# Shaping a minibinder for a Methylacidiphilum protein

The target was a Methylacidiphilum protein predicted to bind metal and possibly nucleic acid, and the sequence used may be just one domain of it.

Target sequence: MKILTSMLAEETLVIDNDISSSILDLKEPHLKESSSIRIHLTAYKDDQTVYVYGTLKTSILIQCGRCCNWFEYPIEVPHFKFQLTPPLPVEIDLTERIREDILLALPMIGFCGPNVANGCFGKDLFNEQNKEKSIHGEGIWKVLEKIKKR

Starting minibinder, 66 residues: QLYSNFSLAQTRSAYRVLRVARELLSSLGGQEGERLAREIARAYLDGEFDSPEEAYEAARRIVENQ

Structure prediction before any mutation:
Amino acid sequence: MKILTSMLAEETLVIDNDISSSILDLKEPHLKESSSIRIHLTAYKDDQTVYVYGTLKTSILIQCGRCCNWFEYPIEVPHFKFQLTPPLPVEIDLTERIREDILLALPMIGFCGPNVANGCFGKDLFNEQNKEKSIHGEGIWKVLEKIKKR
Amino acid sequence: QLYSNFSLAQTRSAYRVLRVARELLSSLGGQEGERLAREIARAYLDGEFDSPEEAYEAARRIVENQ
């Protein structure tokens, strides 16, 4: 996703486009690409600084780690922001910044609702996976247990 | 792209460091601040810092040496 800096000299540029979800490069066995990335961006230059703002929308398929069913999860970045001060390049490539924002908007914890057929957000599934992945293995648990006993 | 050989969790952690480093280096003009912030985030991902705070201190030292 590239913007020519010369196009911003006198005008605001509105970008309303779909880009390939291949930029996400999802290499996790429980994640799949589902749709293209819809971008709606406004770009302008003020006092020699380029500003870009807008929204990013996509969806992914997530496999629940307990029930193994796949479900579609919508991803939205409602406040995409970018700026670049002089010296400005001929082209501004937003691809890496778009990837960055979308990957950070993915859920920290992959889960479905309490029922696989209707979405699985079960407390037991979530708590078991979250404890093992979010807390540095057994080390943090052992420290907490020691604190409780003291 | 930048972190294709790492897990998603590691990549997201590096991106969080990258965001802070980018802000700390924002006084550098053009793409120089972005380039340096990416180098700091990659160093963090490679284990060259013991904590995010060490990565942020490296960013601050770069600005101080300008």

The site centered on a target helix that combined charged residues (Glu96, Arg97, Arg99, Glu100, Asp101) with nonpolar ones (Leu103, Leu104), flanked by regions around Glu28 and Pro86. All structures and binding effects were evaluated in silico, and none was measured. Each round made one or more changes to the binder in the best design so far.

## The first helix at position 8

Round 1 tried L8W. The binder's Leu8 had rested against the target's Glu28, Leu103 and Leu106, with a backbone hydrogen bond to Glu28. The variant was predicted to be a severely compromised binder. No reliable complex emerged, perhaps because tryptophan was too bulky for the space.

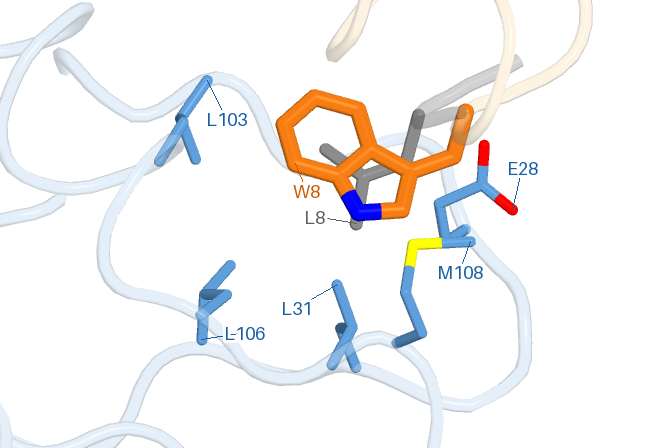
L8W near the target's Glu28, Leu103 and Leu106, with the old side chain gray, the new one orange and target residues blue. In every panel, a dashed line is a polar contact in that particular model; the text counts only contacts that most of the models share.

Round 2 combined L8V/R22L. The binder's Arg22 had formed a salt bridge with the target's Glu100 while lying against the like-charged Arg97. The predicted effect on binding was strongly unfavorable, and the binder could not be placed with confidence. Valine's shorter reach, the loss of the salt bridge, or both could have been responsible.

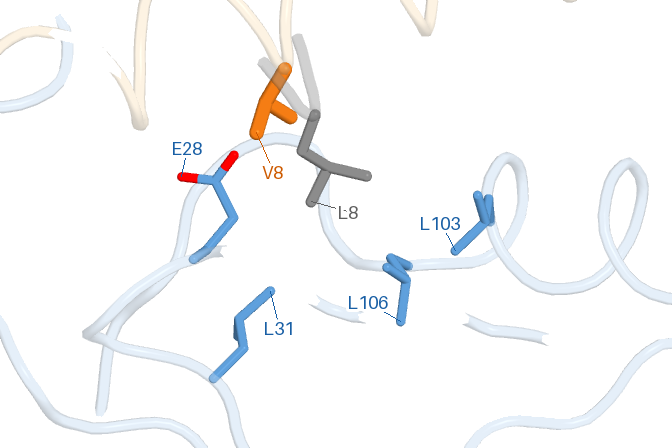
L8V near the target's Glu28, Leu31, Leu103 and Leu106.

Round 3 replaced the same leucine with asparagine. As modeled, L8N greatly impaired binding and left the complex uncertain. An amide of similar size was probably a poor partner for the target's leucines. Taken with the tryptophan result, this suggested that both shape and nonpolar character mattered here.

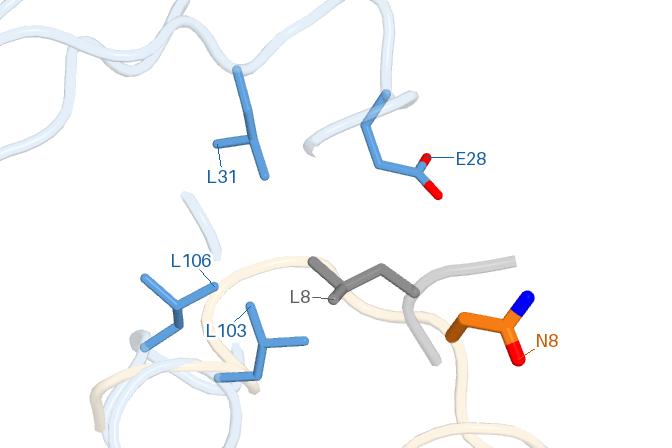
L8N near the target's Glu28, Leu31, Leu103 and Leu106.

## Arginines of the first helix

Round 4 introduced R16Q, where the binder's arginine had only grazed the target's Leu104. Predicted affinity declined sharply relative to the best design so far. Gln16 settled against Leu104, but the binder's Arg12 lost its own contact with that leucine. The exchange may have been costly, as may the loss of positive charge near an acidic patch.

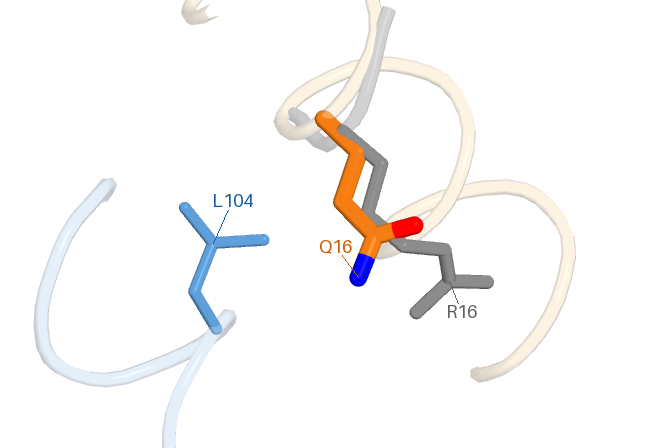
R16Q beside the target's Leu104.

Round 5 tried R16K at the same lightly engaged position. In the model, this variant behaved about as well as the best design so far, and it was not adopted. Lys16 lay against the target's Leu104, and the binder shifted. Since glutamine had made that contact too, a long, positive side chain seemed to count for more than the contact itself.

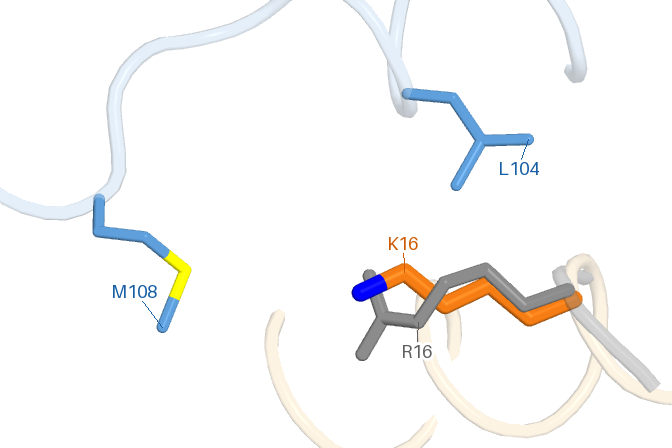
R16K near the target's Leu104 and Met108.

Round 6 tested R12W. The binder's Arg12 had hydrogen-bonded to the backbone of the target's Leu103 and Leu106 and touched Leu104 and Met108. The computed verdict was very unfavorable, with no dependable binding arrangement. Arginine can offer several hydrogen bonds to backbone carbonyls at the end of a helix, which a rigid indole probably could not reproduce.

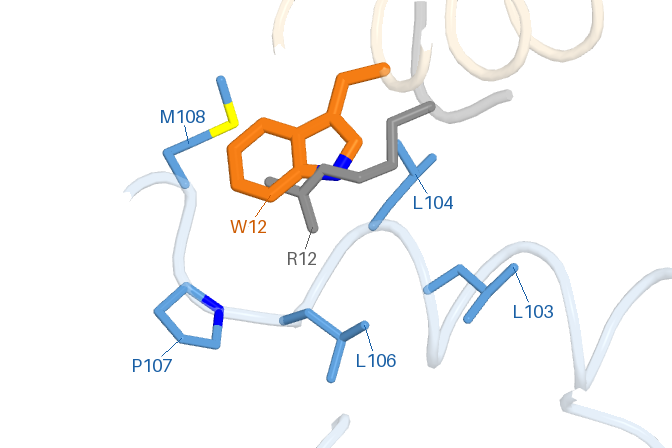
R12W near the target's Leu103, Leu104, Leu106 and Met108.

Round 7 reversed a charge with R22E, at the arginine that had bridged to the target's Glu100 beside Arg97. The change appeared to impair modeled binding severely. Glu22 did form a salt bridge with Arg97, but the bridge to Glu100 disappeared and the binder moved. Its Arg12 and Arg19 left Leu104, Arg19 came up against Arg97, and Gly30 lost a backbone hydrogen bond to the target's Thr85. Relieving one repulsion apparently introduced another and disturbed the wider fit.

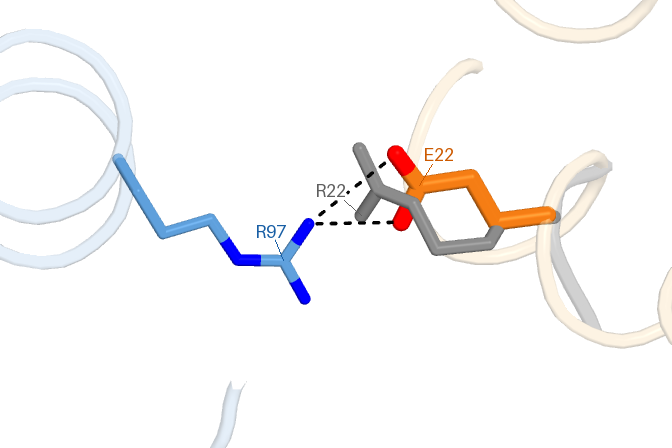
R22E beside the target's Arg97.

Round 8 paired R12F/R16E, replacing both the backbone-bonding arginine and the one at the edge of the target's Leu104. Computed affinity fell far below that of the best design so far, and no trustworthy complex was obtained. Phenylalanine cannot supply Arg12's hydrogen bonds, and glutamate added negative charge near an acidic surface, but their effects could not be separated.

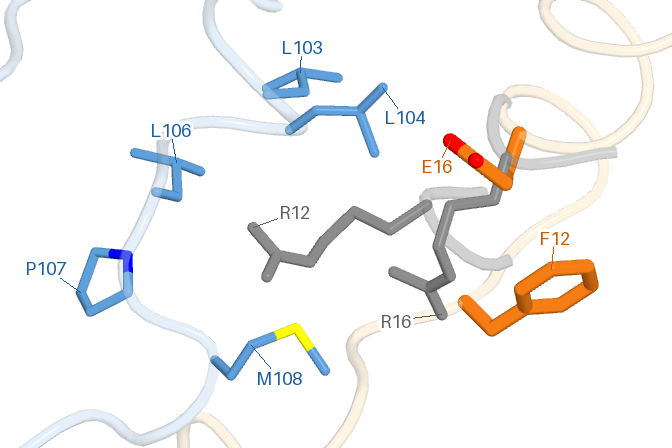
R12F/R16E near the target's Leu103, Leu104, Leu106 and Met108.

## The middle of the interface and the second helix

Round 9 made Y15S. The binder's Tyr15 had hydrogen-bonded to the target's Arg99 and lain across Glu100, Leu103 and Leu104. The variant was predicted to be a much poorer binder, and its placement was unresolved. Serine kept a hydroxyl but probably lacked both the reach to use it and the surface to cover the leucines.

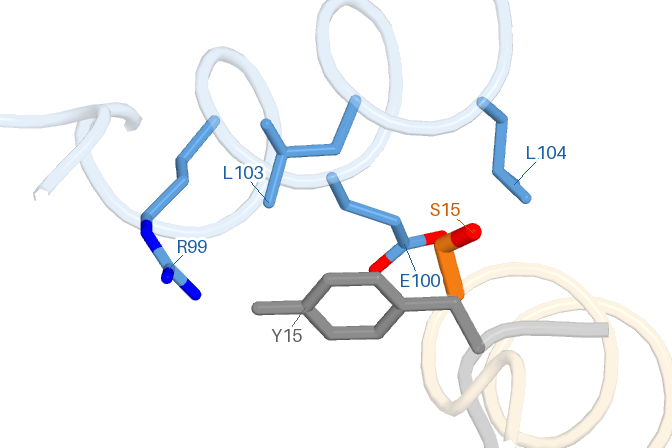
Y15S near the target's Arg99, Glu100, Leu103 and Leu104.

Round 10 combined R16V/E34T. Arg16 had brushed the target's Leu104, while Glu34, in the binder's second helix, had formed a salt bridge with Arg97. The prediction was strongly unfavorable, with no convincing complex. Both changes removed a charge and put a beta-branched residue into a helix, so either could have contributed.

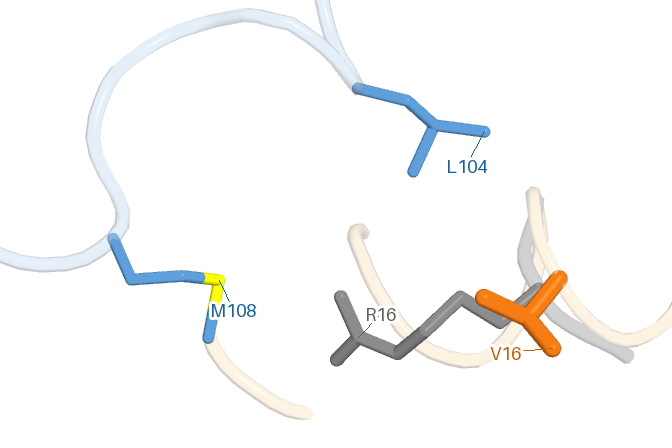
R16V near the target's Leu104 and Met108.

Round 11 tried Q31E/F49Y. The binder's Gln31 had rested against the target's Leu84 and Pro89, and Phe49, in a loop, had made no consistent contact. The pair enhanced modeled binding and was carried forward in the new best design so far. The binder shifted, yet Glu31 touched the same residues and Tyr49 remained out of steady contact. The contacts did not explain the gain, and neither change could be credited alone.

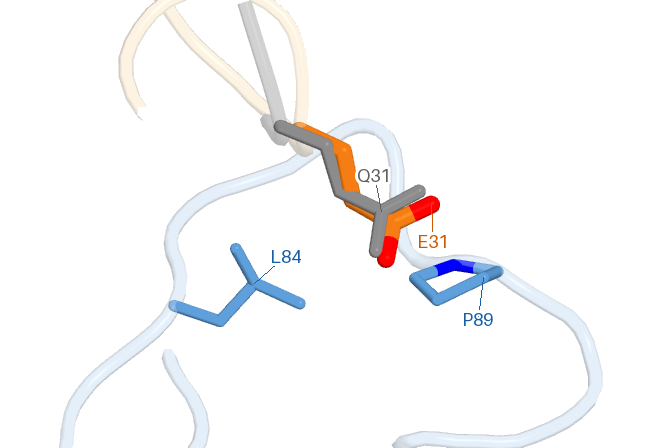
Q31E beside the target's Leu84 and Pro89.

## The N-terminal loop and the periphery

Round 12 tested L2N/S7F in the binder's opening loop, where Leu2 had skimmed the target's Glu96 and Ser7 had skimmed Glu28. Predicted affinity dropped steeply relative to the best design so far, and the model found no reliable placement. Such faint contacts explained little, although either change might have altered how the loop lay.

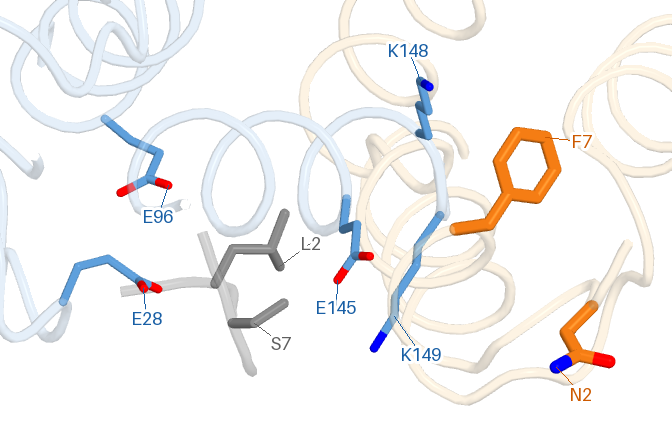
L2N/S7F with nearby target residues, including Glu28 and Glu96.

Round 13 made D46E, lengthening a residue of the second helix that had no lasting contact with the target. The variant was computed to be a weaker binder. Glu46 also made no steady contact, while the binder's Arg38 gained a salt bridge with the target's Glu100. That addition did not account for the decline, whose cause remained unclear.

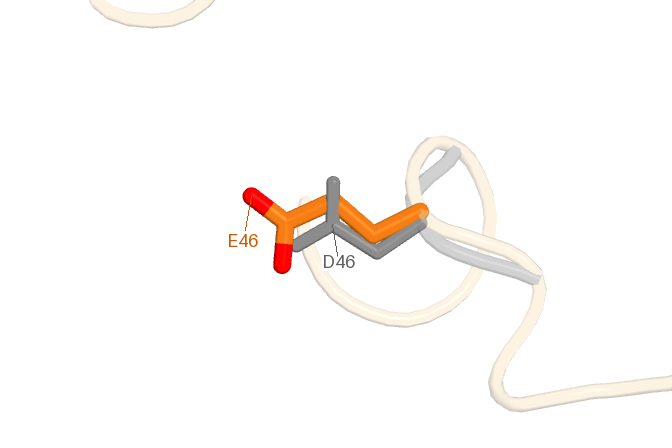
D46E, with no target residue close enough to be drawn.

Round 14 introduced S4P, where the binder's Ser4 had made a backbone hydrogen bond to the target's Lys27. The predicted effect was favorable, and the change joined Q31E/F49Y in the best design so far. Pro4 kept the bond, the binder's Gln1 gained a hydrogen bond to the target's Asp25, and the backbone of Leu2 gained one to Glu96. Proline restricts backbone rotation and may have held the loop in a shape suited to these contacts.

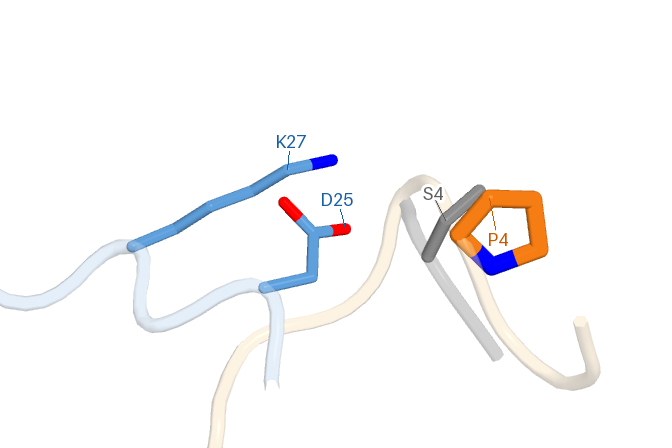
S4P near the target's Asp25 and Lys27.

## Binder positions facing Glu96 and Arg99

Round 15 tried Y15W. By then, the binder's Tyr15 had hydrogen bonds to the target's Glu96 and Arg99 and lay against Glu100 and Leu104. The change greatly impaired modeled binding. Trp15 covered Glu100, Leu103 and Leu104 but made neither hydrogen bond. The binder's Gln1, Leu2 and Pro4 lost contacts with Asp25, Glu96 and Lys27, respectively, and its Arg19 moved near the target's Arg97. Considered alongside serine, this suggested that the position needed a ring and a hydroxyl together.

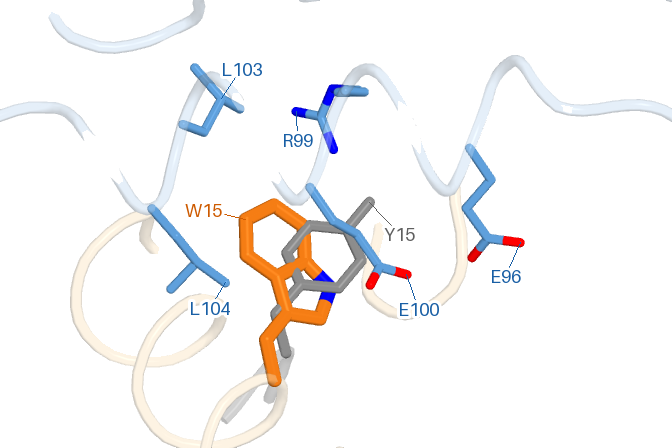
Y15W near the target's Glu96, Arg99, Glu100, Leu103 and Leu104.

Round 16 tested L2K. The binder's Leu2 had rested against the target's Glu96, with backbone hydrogen bonds to Glu96 and Arg99. Computed affinity declined sharply, and no credible complex was produced. Lysine could in principle have paired with Glu96, but nearby Arg99 may have repelled it. Leucine's nonpolar bulk may also have helped seat the loop, which would fit the earlier variant containing L2N.

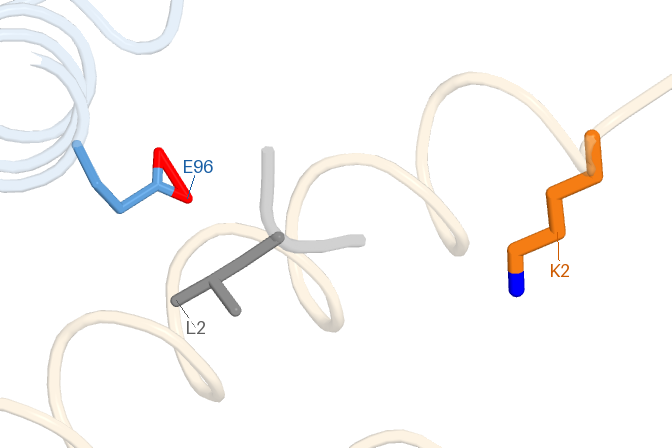
L2K beside the target's Glu96.

## The assembled interface

The overall best design came from round 14 and carried S4P/Q31E/F49Y. It was predicted to bind far better than the starting design, with a confidently modeled interface.

Final sequence: QLYPNFSLAQTRSAYRVLRVARELLSSLGGEEGERLAREIARAYLDGEYDSPEEAYEAARRIVENQ

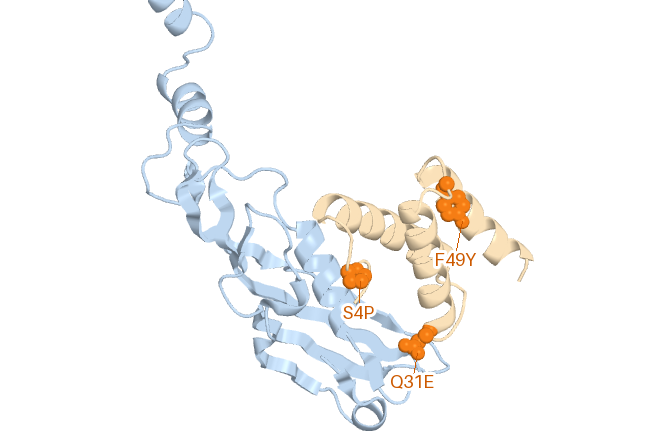
The final complex, with the target pale blue, the binder pale orange and the side chains changed by S4P/Q31E/F49Y as orange spheres.

Along the binder's first helix, the predictions favored leucine at position 8 against the target's Leu103 and Leu106, arginine at 12 to bond with their backbone, and tyrosine at 15 to reach Glu96 and Arg99. A long, positive residue suited position 16. Arg22 and the unvaried Arg19 supplied salt bridges to the target's Glu100, with Arg19 also reaching Asp101.

At the edges, the predictions favored Leu2 and Pro4 in a loop whose backbone bonded to the target's Lys27, Glu96 and Arg99. The binder's Gly30, also unvaried, made backbone bonds to Thr85 and Pro86, and Glu31 lay against Leu84 and Pro89, though it was tested only together with Tyr49.

The predictions argued against bulky or polar replacements at position 8, aromatics at 12, a smaller or larger residue at 15, loss of positive charge at 16 or 22, and lysine at 2. Above all, they disfavored gaining a single contact at the expense of established ones nearby.